# Mutating a minibinder against a CheW-like domain

The target, a CheW-like domain-containing protein from Alicyclobacillus ferrooxydans: MGKEQNGVTTAEQHIGVQVNNEHYAIPILDVHEIIRMLDITYVPDTRTSVLGVINLRGKTIPVMSLSERLGFSAEEYTPHTRIVVVACDEGEIGVIVDSVNEVLSFNDIQPSPENGKVEYLLGIGVKGNVLMSILDLKQLVSC

The starting design, a 64-residue minibinder: QEELIKILKKMEDLAEEIMSAALQIFNNSEDDDDDDNEKFSIKLKIYKKMMRIIKKMIVELQQQ

Folding the sequences together gives this model.
């Protein structure tokens, strides 16, 4: 029997990502693609979290820094840096993360300690002794 | 008897392990061309479709 929190259940798989040495989970159904870094064409007048655009197989896709969106400083890119592509209202957007580490399902989903006040947190995934905040990337990119 | 449901749940666990292994191969590849991005994206798409089908079959069997 799966447990549910904000529409996320233990029956659903997630990807585990790292941002600023913190581990987060993203429901795998929200993920369209996971790609290595592509060259970014930086675009002025975007929000601080949105850096510019990339060319993904001929499609121009905006990209944002998840680190900056969560309130951290921008981090240097490494060979592990990935772009998680999600759908938003106006098409696809790429979200830069420090790494994508695993595909997993959780044993339990618990409510956020903030009582749902943080709109981009779907819940806390529990697997053994590990806890991961589950992110709503669609909410994060809709600003 | 729920033997078919048990088999389908084992298939979910195996598929998750295979997708995790594919992710590790993707992470450890030294090739950084667009073909690797597309190949991994196809694997992810197949995985998502397969998991959706398996979960649907389990639900249908549980309703019998």
């Amino acid at each position: 029997m799966g447990k549910e929190q904000n529409g996320v259940t233990t029956a659903e798989q997630h990807i585990g990502v790292q941002v600023n040495n913190e581990h987060y989970a993203i429901p795998i159904l929200d993920v369209h693609e996971i790609i290595r870094m592509l060259d970014i064409t930086y675009v002025p007048d975007t929000r601080t979290s949105v850096l510019g655009v990339i060319n993904l197989r001929g499609k121009t896709i905006p990209v944002m820094s998840l680190s900056e969106r969560l309130g951290f400083s921008a981090e240097e890119y490494t060979p592990h840096t990935r772009i998680v592509v999600v759908a938003c209202d106006e098409g696809e957007i790429g979200v830069i993360v420090d790494s994508v580490n695993e595909v997993l399902s959780f044993n339990d989903i618990q409510p956020s300690p903030e009582n749902g006040k943080v709109e981009y947190l779907l819940g806390i995934g529990v697997k053994g002794n590990v806890l991961m905040s589950i992110l709503d990337l669609k909410q994060l990119v809709s600003c | 008897q729920e033997e078919l449901i048990k088999i389908l749940k084992k298939m979910e666990d195996l598929a998750e392990e295979i997708m995790s292994a594919a992710l590790q191969i993707f992470n450890n590849s030294e090739d950084d061309d667009d073909d690797d991005n597309e190949k991994f994206s196809i694997k992810l798409k197949i995985y998502k479709k397969m998991m959706r089908i398996i979960k649907k079959m389990i639900v249908e069997l549980q309703q019998q």

The binder used two helices joined by a loop. Its first helix lay along the target strand running from S99 to L104 and reached across to target R36 and R82. Its second helix covered target I28 to R36, extending to A11 at the far end. Nothing was measured in the laboratory: all structures and all effects on binding were computed. Each variant was compared with the incumbent, the best design up to that point.

## 1. F26→W

Binder F26, in the first helix, packed against target I34, I35 and R36. With F26→W, the complex was predicted to form more readily, and this variant became the incumbent. Tryptophan kept those contacts and the backbone hydrogen bond to R36, and also reached target R82. The larger ring probably covered more of this patch of isoleucines and arginine side chains.

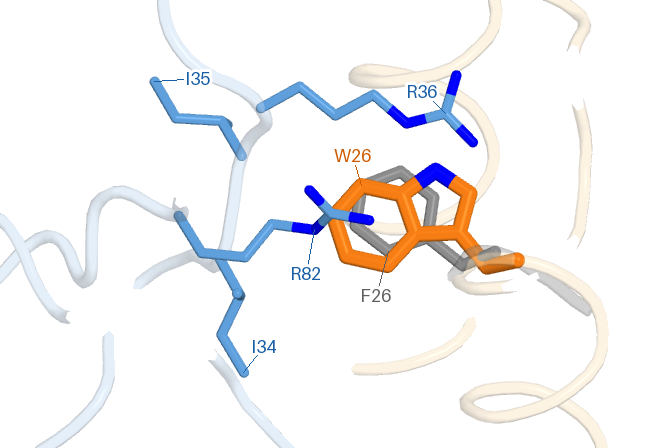
F26→W, with the old side chain in gray, the new one in orange, and target I34, I35, R36 and R82 in blue. Throughout, dashed lines are the polar contacts of just the one model drawn; the text goes by what most predictions agree on, which may be fewer bonds.

## 2. L23→T

Binder L23, a turn earlier in the same helix, rested on target V100, N101 and E102. The predicted effect of L23→T on affinity was strongly detrimental. Threonine still touched V100 and E102, but the hydrogen bonds from binder Q24 to target N101 and binder N27 to target R82 disappeared. A hydroxyl may have been poorly suited to this packing position.

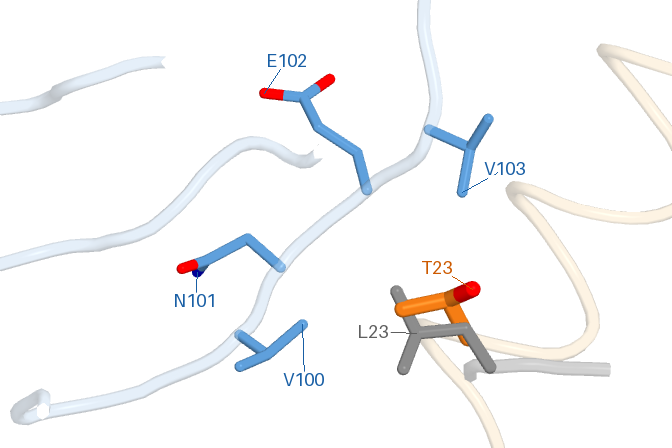
L23→T beside target V100, N101, E102 and V103.

## 3. W26→E

The incumbent's W26 lay across target I34, I35, R36 and R82. Relative to the incumbent, W26→E weakened the modelled association. Glutamate formed a salt bridge with R36, but the ring's packing was gone, as was the salt bridge from binder D36 to that arginine. Trading one charge pair for another apparently could not repay the lost nonpolar contact.

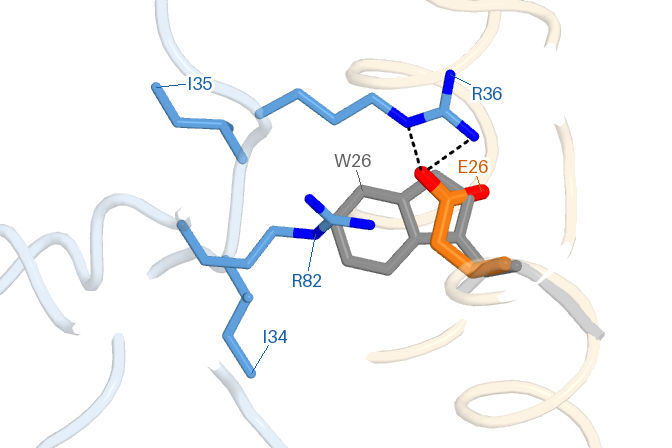
W26→E among target I34, I35, R36 and R82.

## 4. W26→Y

This mutation put a different aromatic residue on the target I34, I35, R36 and R82 patch. With W26→Y, the complex was expected to form far less readily, so tryptophan stayed. Tyrosine hydrogen-bonded to the backbone of I34 and R36 but packed only on R36. Accommodating its hydroxyl may have pulled the ring off the isoleucines, though the contacts did not explain why it fared worse than glutamate.

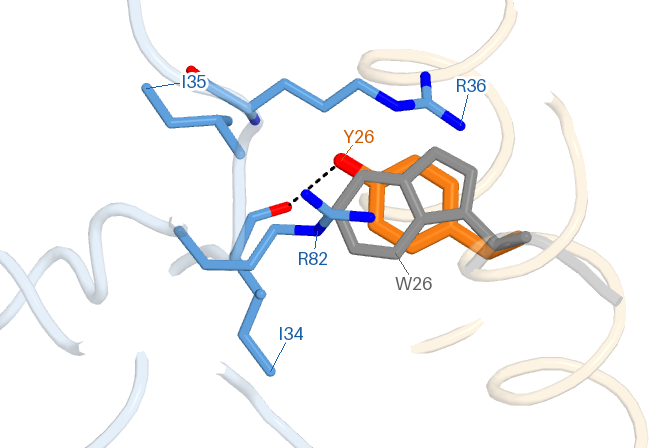
W26→Y against target I34, I35, R36 and R82.

## 5. K45→Y

Binder K45, in the second helix, only grazed target H32. No effect on affinity was expected from K45→Y, and the mutation was not kept. Tyrosine found no stable partner, suggesting that the position lay too far toward the rim for a ring to help.

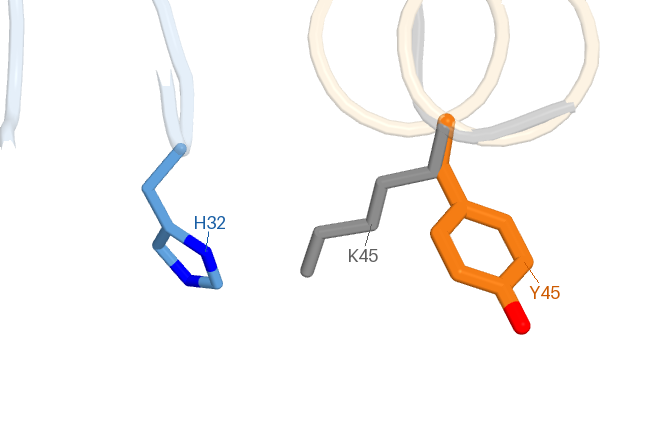
K45→Y near target H32.

## 6. K48→R

Binder K48, in the second helix, packed on target I28 and L29 and hydrogen-bonded to the backbone of I28 and V31. Compared with the incumbent, K48→R weakened the predicted association. Arginine preserved the charge, the packing and the V31 bond but lost the bond to I28. Its broad, flat tip probably fitted these backbone carbonyls less well than lysine's compact amino group.

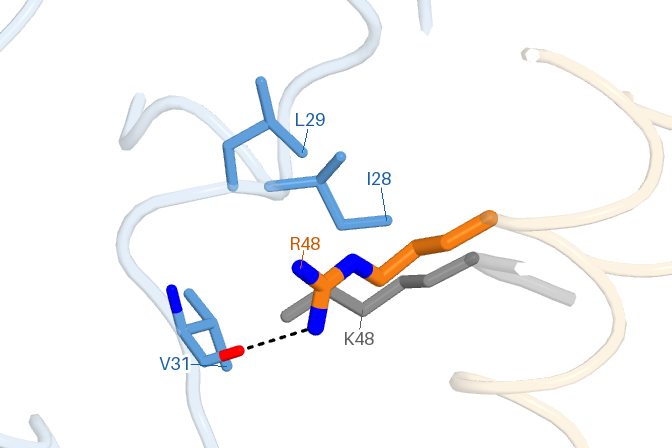
K48→R with target I28, L29 and V31.

## 7. N27→Q

Binder N27, near the end of the first helix, hydrogen-bonded to target R82 and the backbone of V100. With N27→Q, the complex was predicted to form more readily, and the variant carrying W26 and Q27 became the incumbent. Glutamine kept both partners, added a bond to the target H80 backbone, and packed on R82, S99 and V100. Binder M19 and S20 also settled onto target V103. The extra methylene probably let the same amide chemistry reach farther into the site.

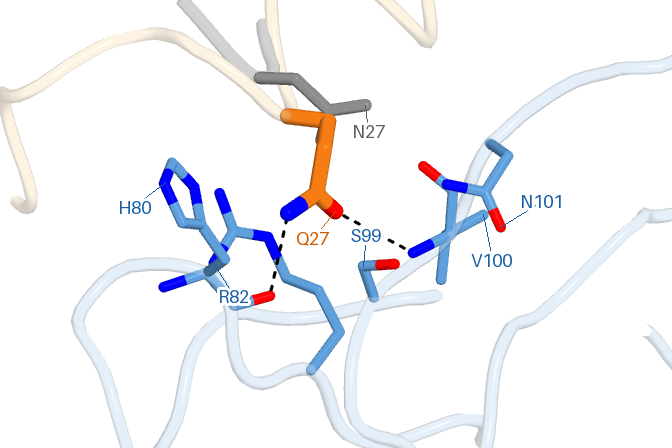
N27→Q surrounded by target H80, R82, S99, V100 and N101.

## 8. S20→A

Binder S20, in the first helix, packed on target V103 and hydrogen-bonded to its backbone. The computed effect of S20→A on affinity was severely detrimental. Alanine lacked the hydroxyl and made only faint contact with V103, plausibly leaving the strand's backbone without a partner. That bond had come and gone in earlier variants, however, so it may not account for the whole loss.

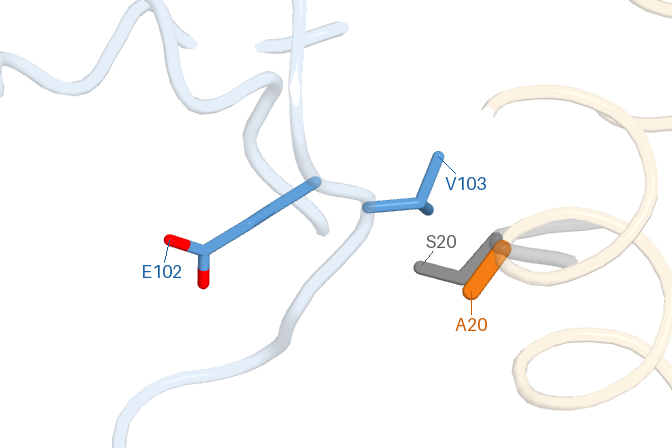
S20→A next to target E102 and V103.

## 9. D36→E

Binder D36, early in the second helix, formed a salt bridge with target R36. D36→E left the modelled association about level with the incumbent's and was not adopted. Glutamate made no lasting target contact, and neighboring binder N37 lost some of its own. The salt bridge therefore seemed dispensable, as solvent-exposed charge pairs often are.

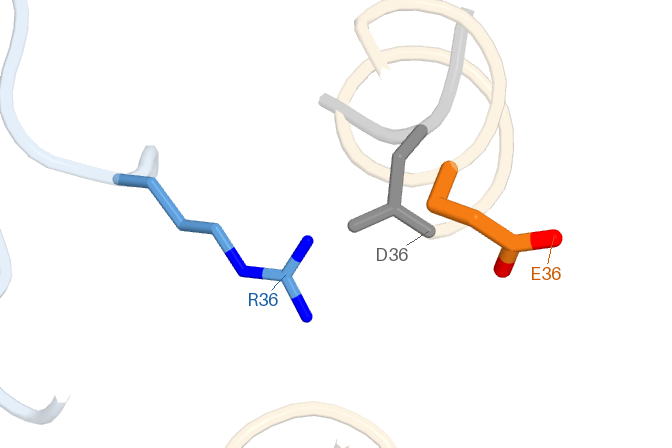
D36→E near target R36.

## 10. L44→A

Binder L44, in the second helix, packed on target I28 and I34. With L44→A, the complex was expected to form much less readily. Alanine held no steady contact with the target, and the hydrogen bond from binder S41 to target E33 was lost too. Shortening the side chain most likely left a gap at a hydrophobic anchor.

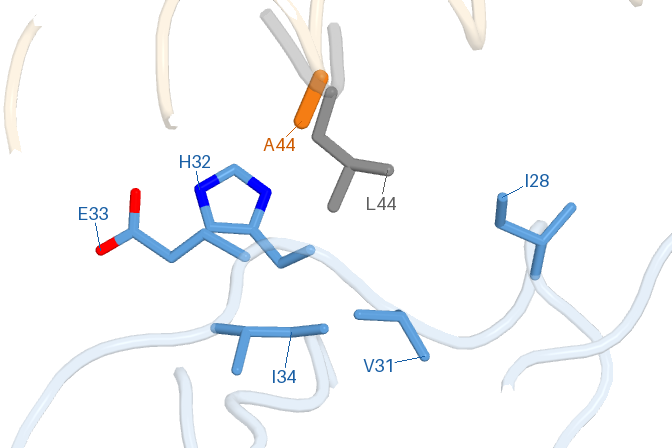
L44→A facing target I28, V31, H32, E33 and I34.

## 11. N37→L

Binder N37, in the second helix, packed on target I35 and R36 and hydrogen-bonded to the R36 backbone. The predicted effect of N37→L on affinity was strongly detrimental. The variant could not be placed reliably on the target, so its contacts were unknown. Leucine is close to asparagine in size, which suggested that the polar amide or its flat shape mattered.

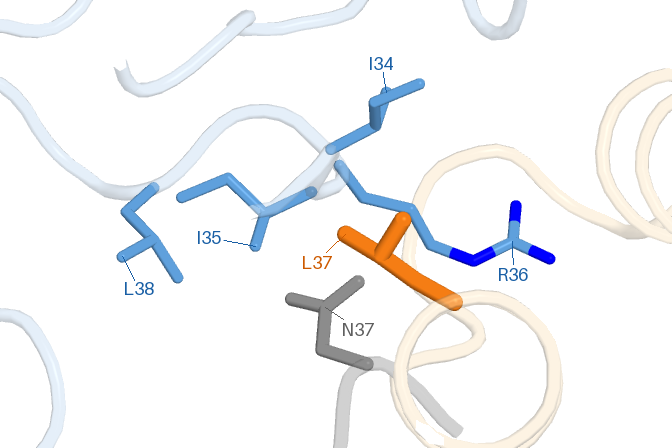
N37→L laid onto the earlier design's pose, with target I34, I35, R36 and L38.

## 12. E16→Q

Binder E16, in the first helix, packed on target Q13, V103 and L104, hydrogen-bonded to Q13 and S105, and formed a salt bridge with K127. Relative to the incumbent, E16→Q scarcely altered the predicted association, and glutamate was retained. Glutamine lost the salt bridge and the bond to the S105 backbone, but kept the packing and side-chain hydrogen bonds. The negative charge appeared to be optional.

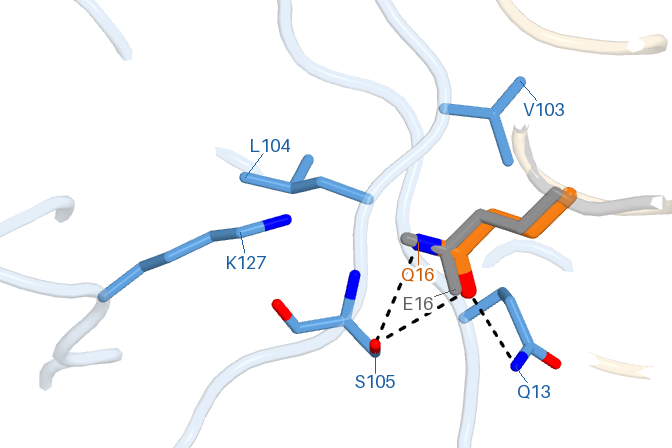
E16→Q among target Q13, V103, L104, S105 and K127.

## 13. S29→F

Binder S29, in the loop, hydrogen-bonded to target R36 through its own backbone. With S29→F, the complex was predicted to form about as readily, and the incumbent stood. Phenylalanine kept that bond and added no packing. A contact made by the main chain was apparently indifferent to this change of side chain.

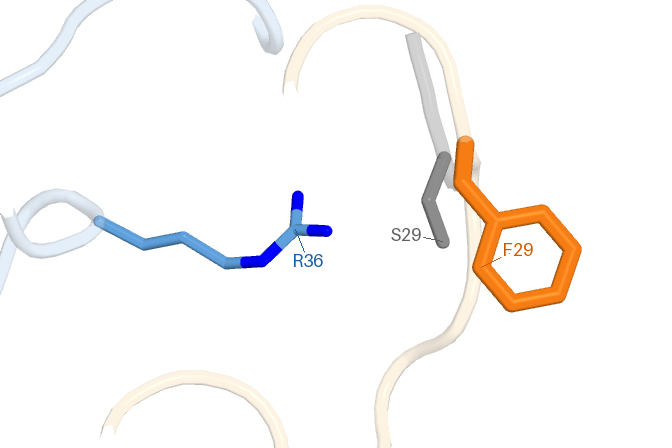
S29→F beside target R36.

## 14. L23→V

In the incumbent, binder L23 packed on target V100 and E102. Little or no effect on affinity was expected from L23→V, which was not carried forward. Valine kept only the V100 contact. Threonine has nearly the same shape and had fared much worse, pointing to polarity rather than size as its problem. That inference was tentative, because threonine was tried before Q27 was present.

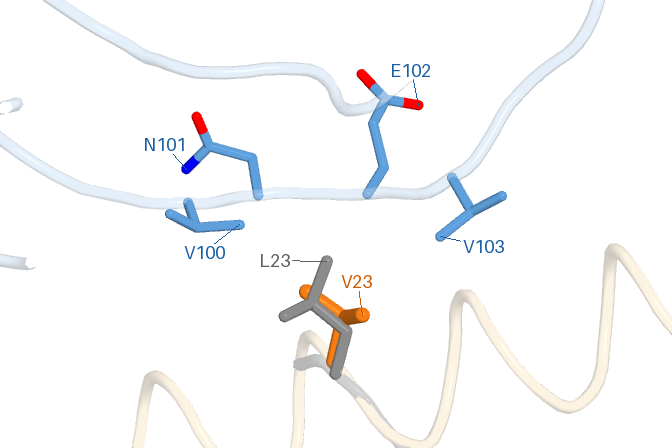
L23→V along target V100, N101, E102 and V103.

## 15. N37→A

This mutation trimmed binder N37, which sat on target I35 and R36 and bonded to the R36 backbone. Against the incumbent, N37→A greatly weakened the modelled association. Alanine lost those contacts and merely brushed target I34. With leucine also disfavored, the position seemed to need asparagine's combination of fit and polarity. The backbone bond alone was an incomplete explanation, since D36→E had lost it without a clear penalty.

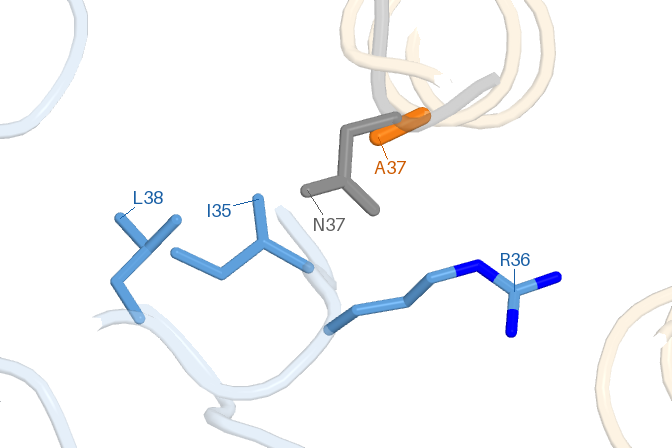
N37→A with target I35, R36 and L38.

## 16. K55→Y

Binder K55, late in the second helix, hydrogen-bonded to target Q13 and the backbone of A11. With K55→Y, the complex was expected to form less readily. Tyrosine packed on A11 but made neither bond, and binder E16 also lost its hold on Q13. A flexible hydrogen-bond donor probably suited this polar target loop better than a rigid ring.

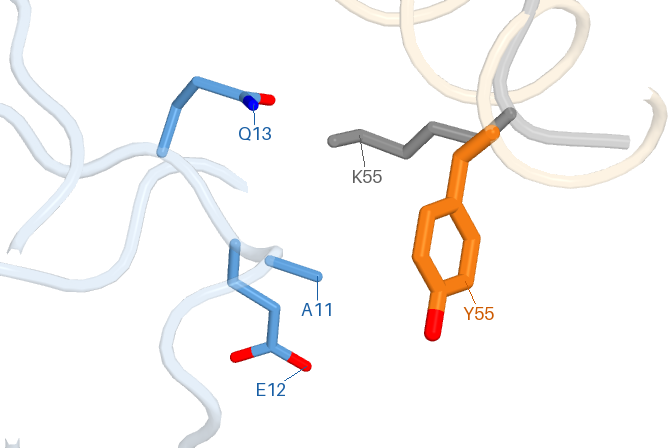
K55→Y against target A11, E12 and Q13.

## 17. E16→A

Here most of the side chain was removed from binder E16, which engaged target Q13, V103, L104, S105 and K127. The computed effect of E16→A on affinity was highly detrimental. Alanine only skimmed Q13 and V103, and binder K55 lost its bond to Q13. Since glutamine had been tolerated, the cost likely came from losing length, packing and hydrogen bonds rather than charge.

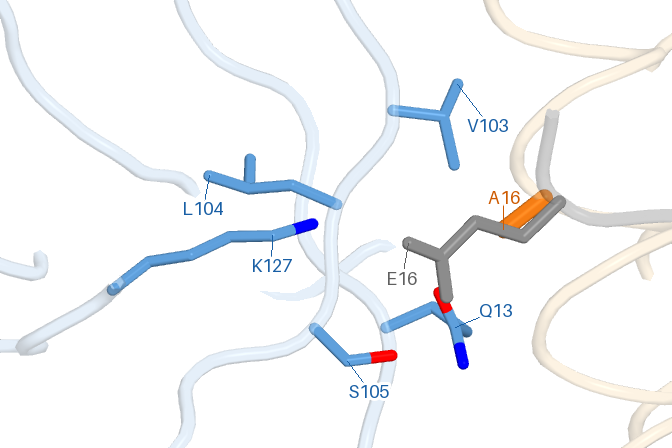
E16→A facing target Q13, V103, L104, S105 and K127.

## 18. S20→R

A long, charged residue replaced binder S20, which packed on target V103 and bonded to its backbone. Relative to the incumbent, S20→R weakened the predicted association. Arginine kept the V103 bond and formed a salt bridge with target E102, but gave up the V103 packing and brought its positive charge close to target K127. Repulsion and bulk may have outweighed the new pairing, while the surviving bond may explain why the loss was smaller than with alanine.

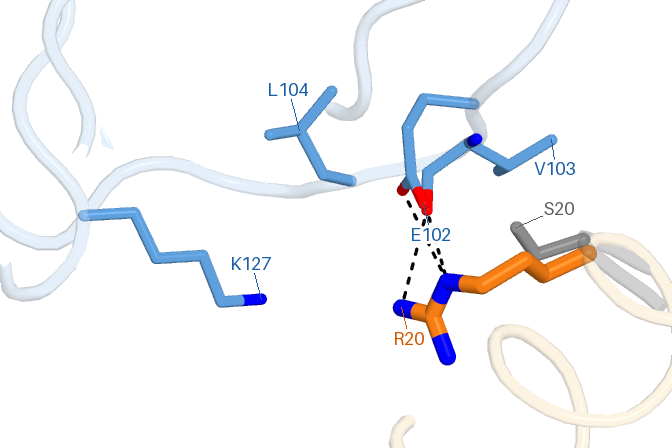
S20→R near target E102, V103, L104 and K127.

## 19. K48→A

This mutation shortened binder K48, which packed on target I28 and L29 and bonded to the I28 and V31 backbone. With K48→A, the complex was predicted to form less readily, and the incumbent remained. Alanine packed on target Q13, I28 and L29, but the hydrogen bonds were gone, and binder E16 lost contact with Q13 and V103. As with arginine, the result suggested that lysine's backbone bonds contributed beyond its packing.

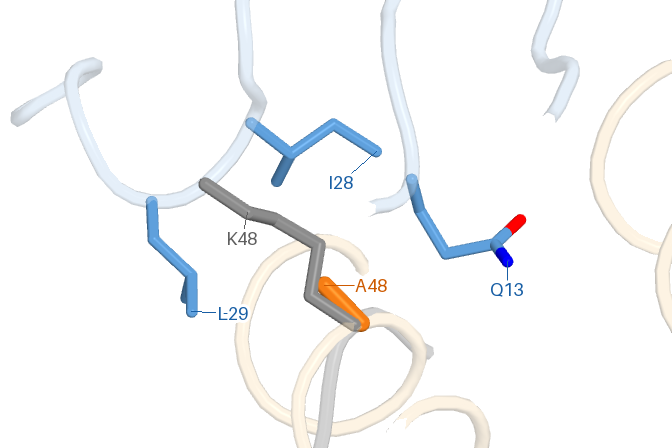
K48→A with target Q13, I28 and L29, the old binder laid onto the new pose.

## The final design

The best design overall carried F26→W + N27→Q. It was predicted to bind far better than the starting design, and its interface was modelled with confidence.

Its sequence: QEELIKILKKMEDLAEEIMSAALQIWQNSEDDDDDDNEKFSIKLKIYKKMMRIIKKMIVELQQQ

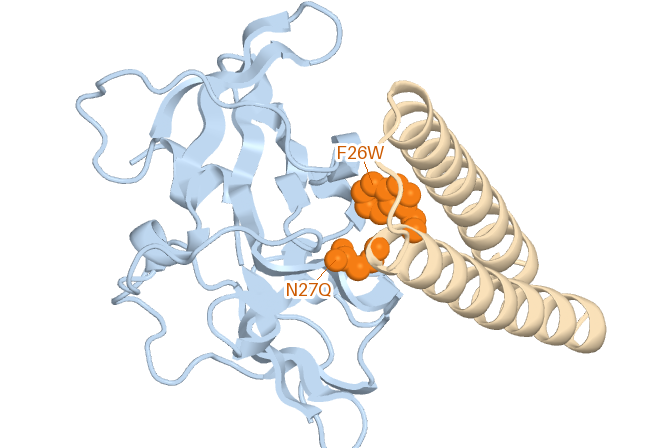
The whole final complex, with the target in pale blue, the binder in pale orange, and the side chains that differ from the start as orange spheres.

## What this target wants from a binder

The predictions favored nonpolar packing at binder positions 23, 26 and 44. They preferred tryptophan at 26, covering target I34, I35, R36 and R82, and leucine at 44, against target I28 and I34. At 23, either leucine or valine served on target V100.

Around that packing, they favored polar side chains of the length needed to meet the target's backbone. On the binder, these were glutamine at 27 for target H80 and V100, serine at 20 for V103, asparagine at 37 for R36, lysine at 48 for I28 and V31, and lysine at 55 for A11. Position 16 took glutamate or glutamine to reach target Q13 and S105. Binder positions 29, 36 and 45 tolerated the single substitution tried at each, without predicted gain.

The predictions argued against alanine at binder positions 16, 20, 37, 44 and 48, against threonine at 23 and leucine at 37, and against tyrosine at 26 or 55. Arginine did not stand in for lysine at 48. Nor did they favor giving up a close fit for a salt bridge, as with glutamate at 26 or arginine at 20.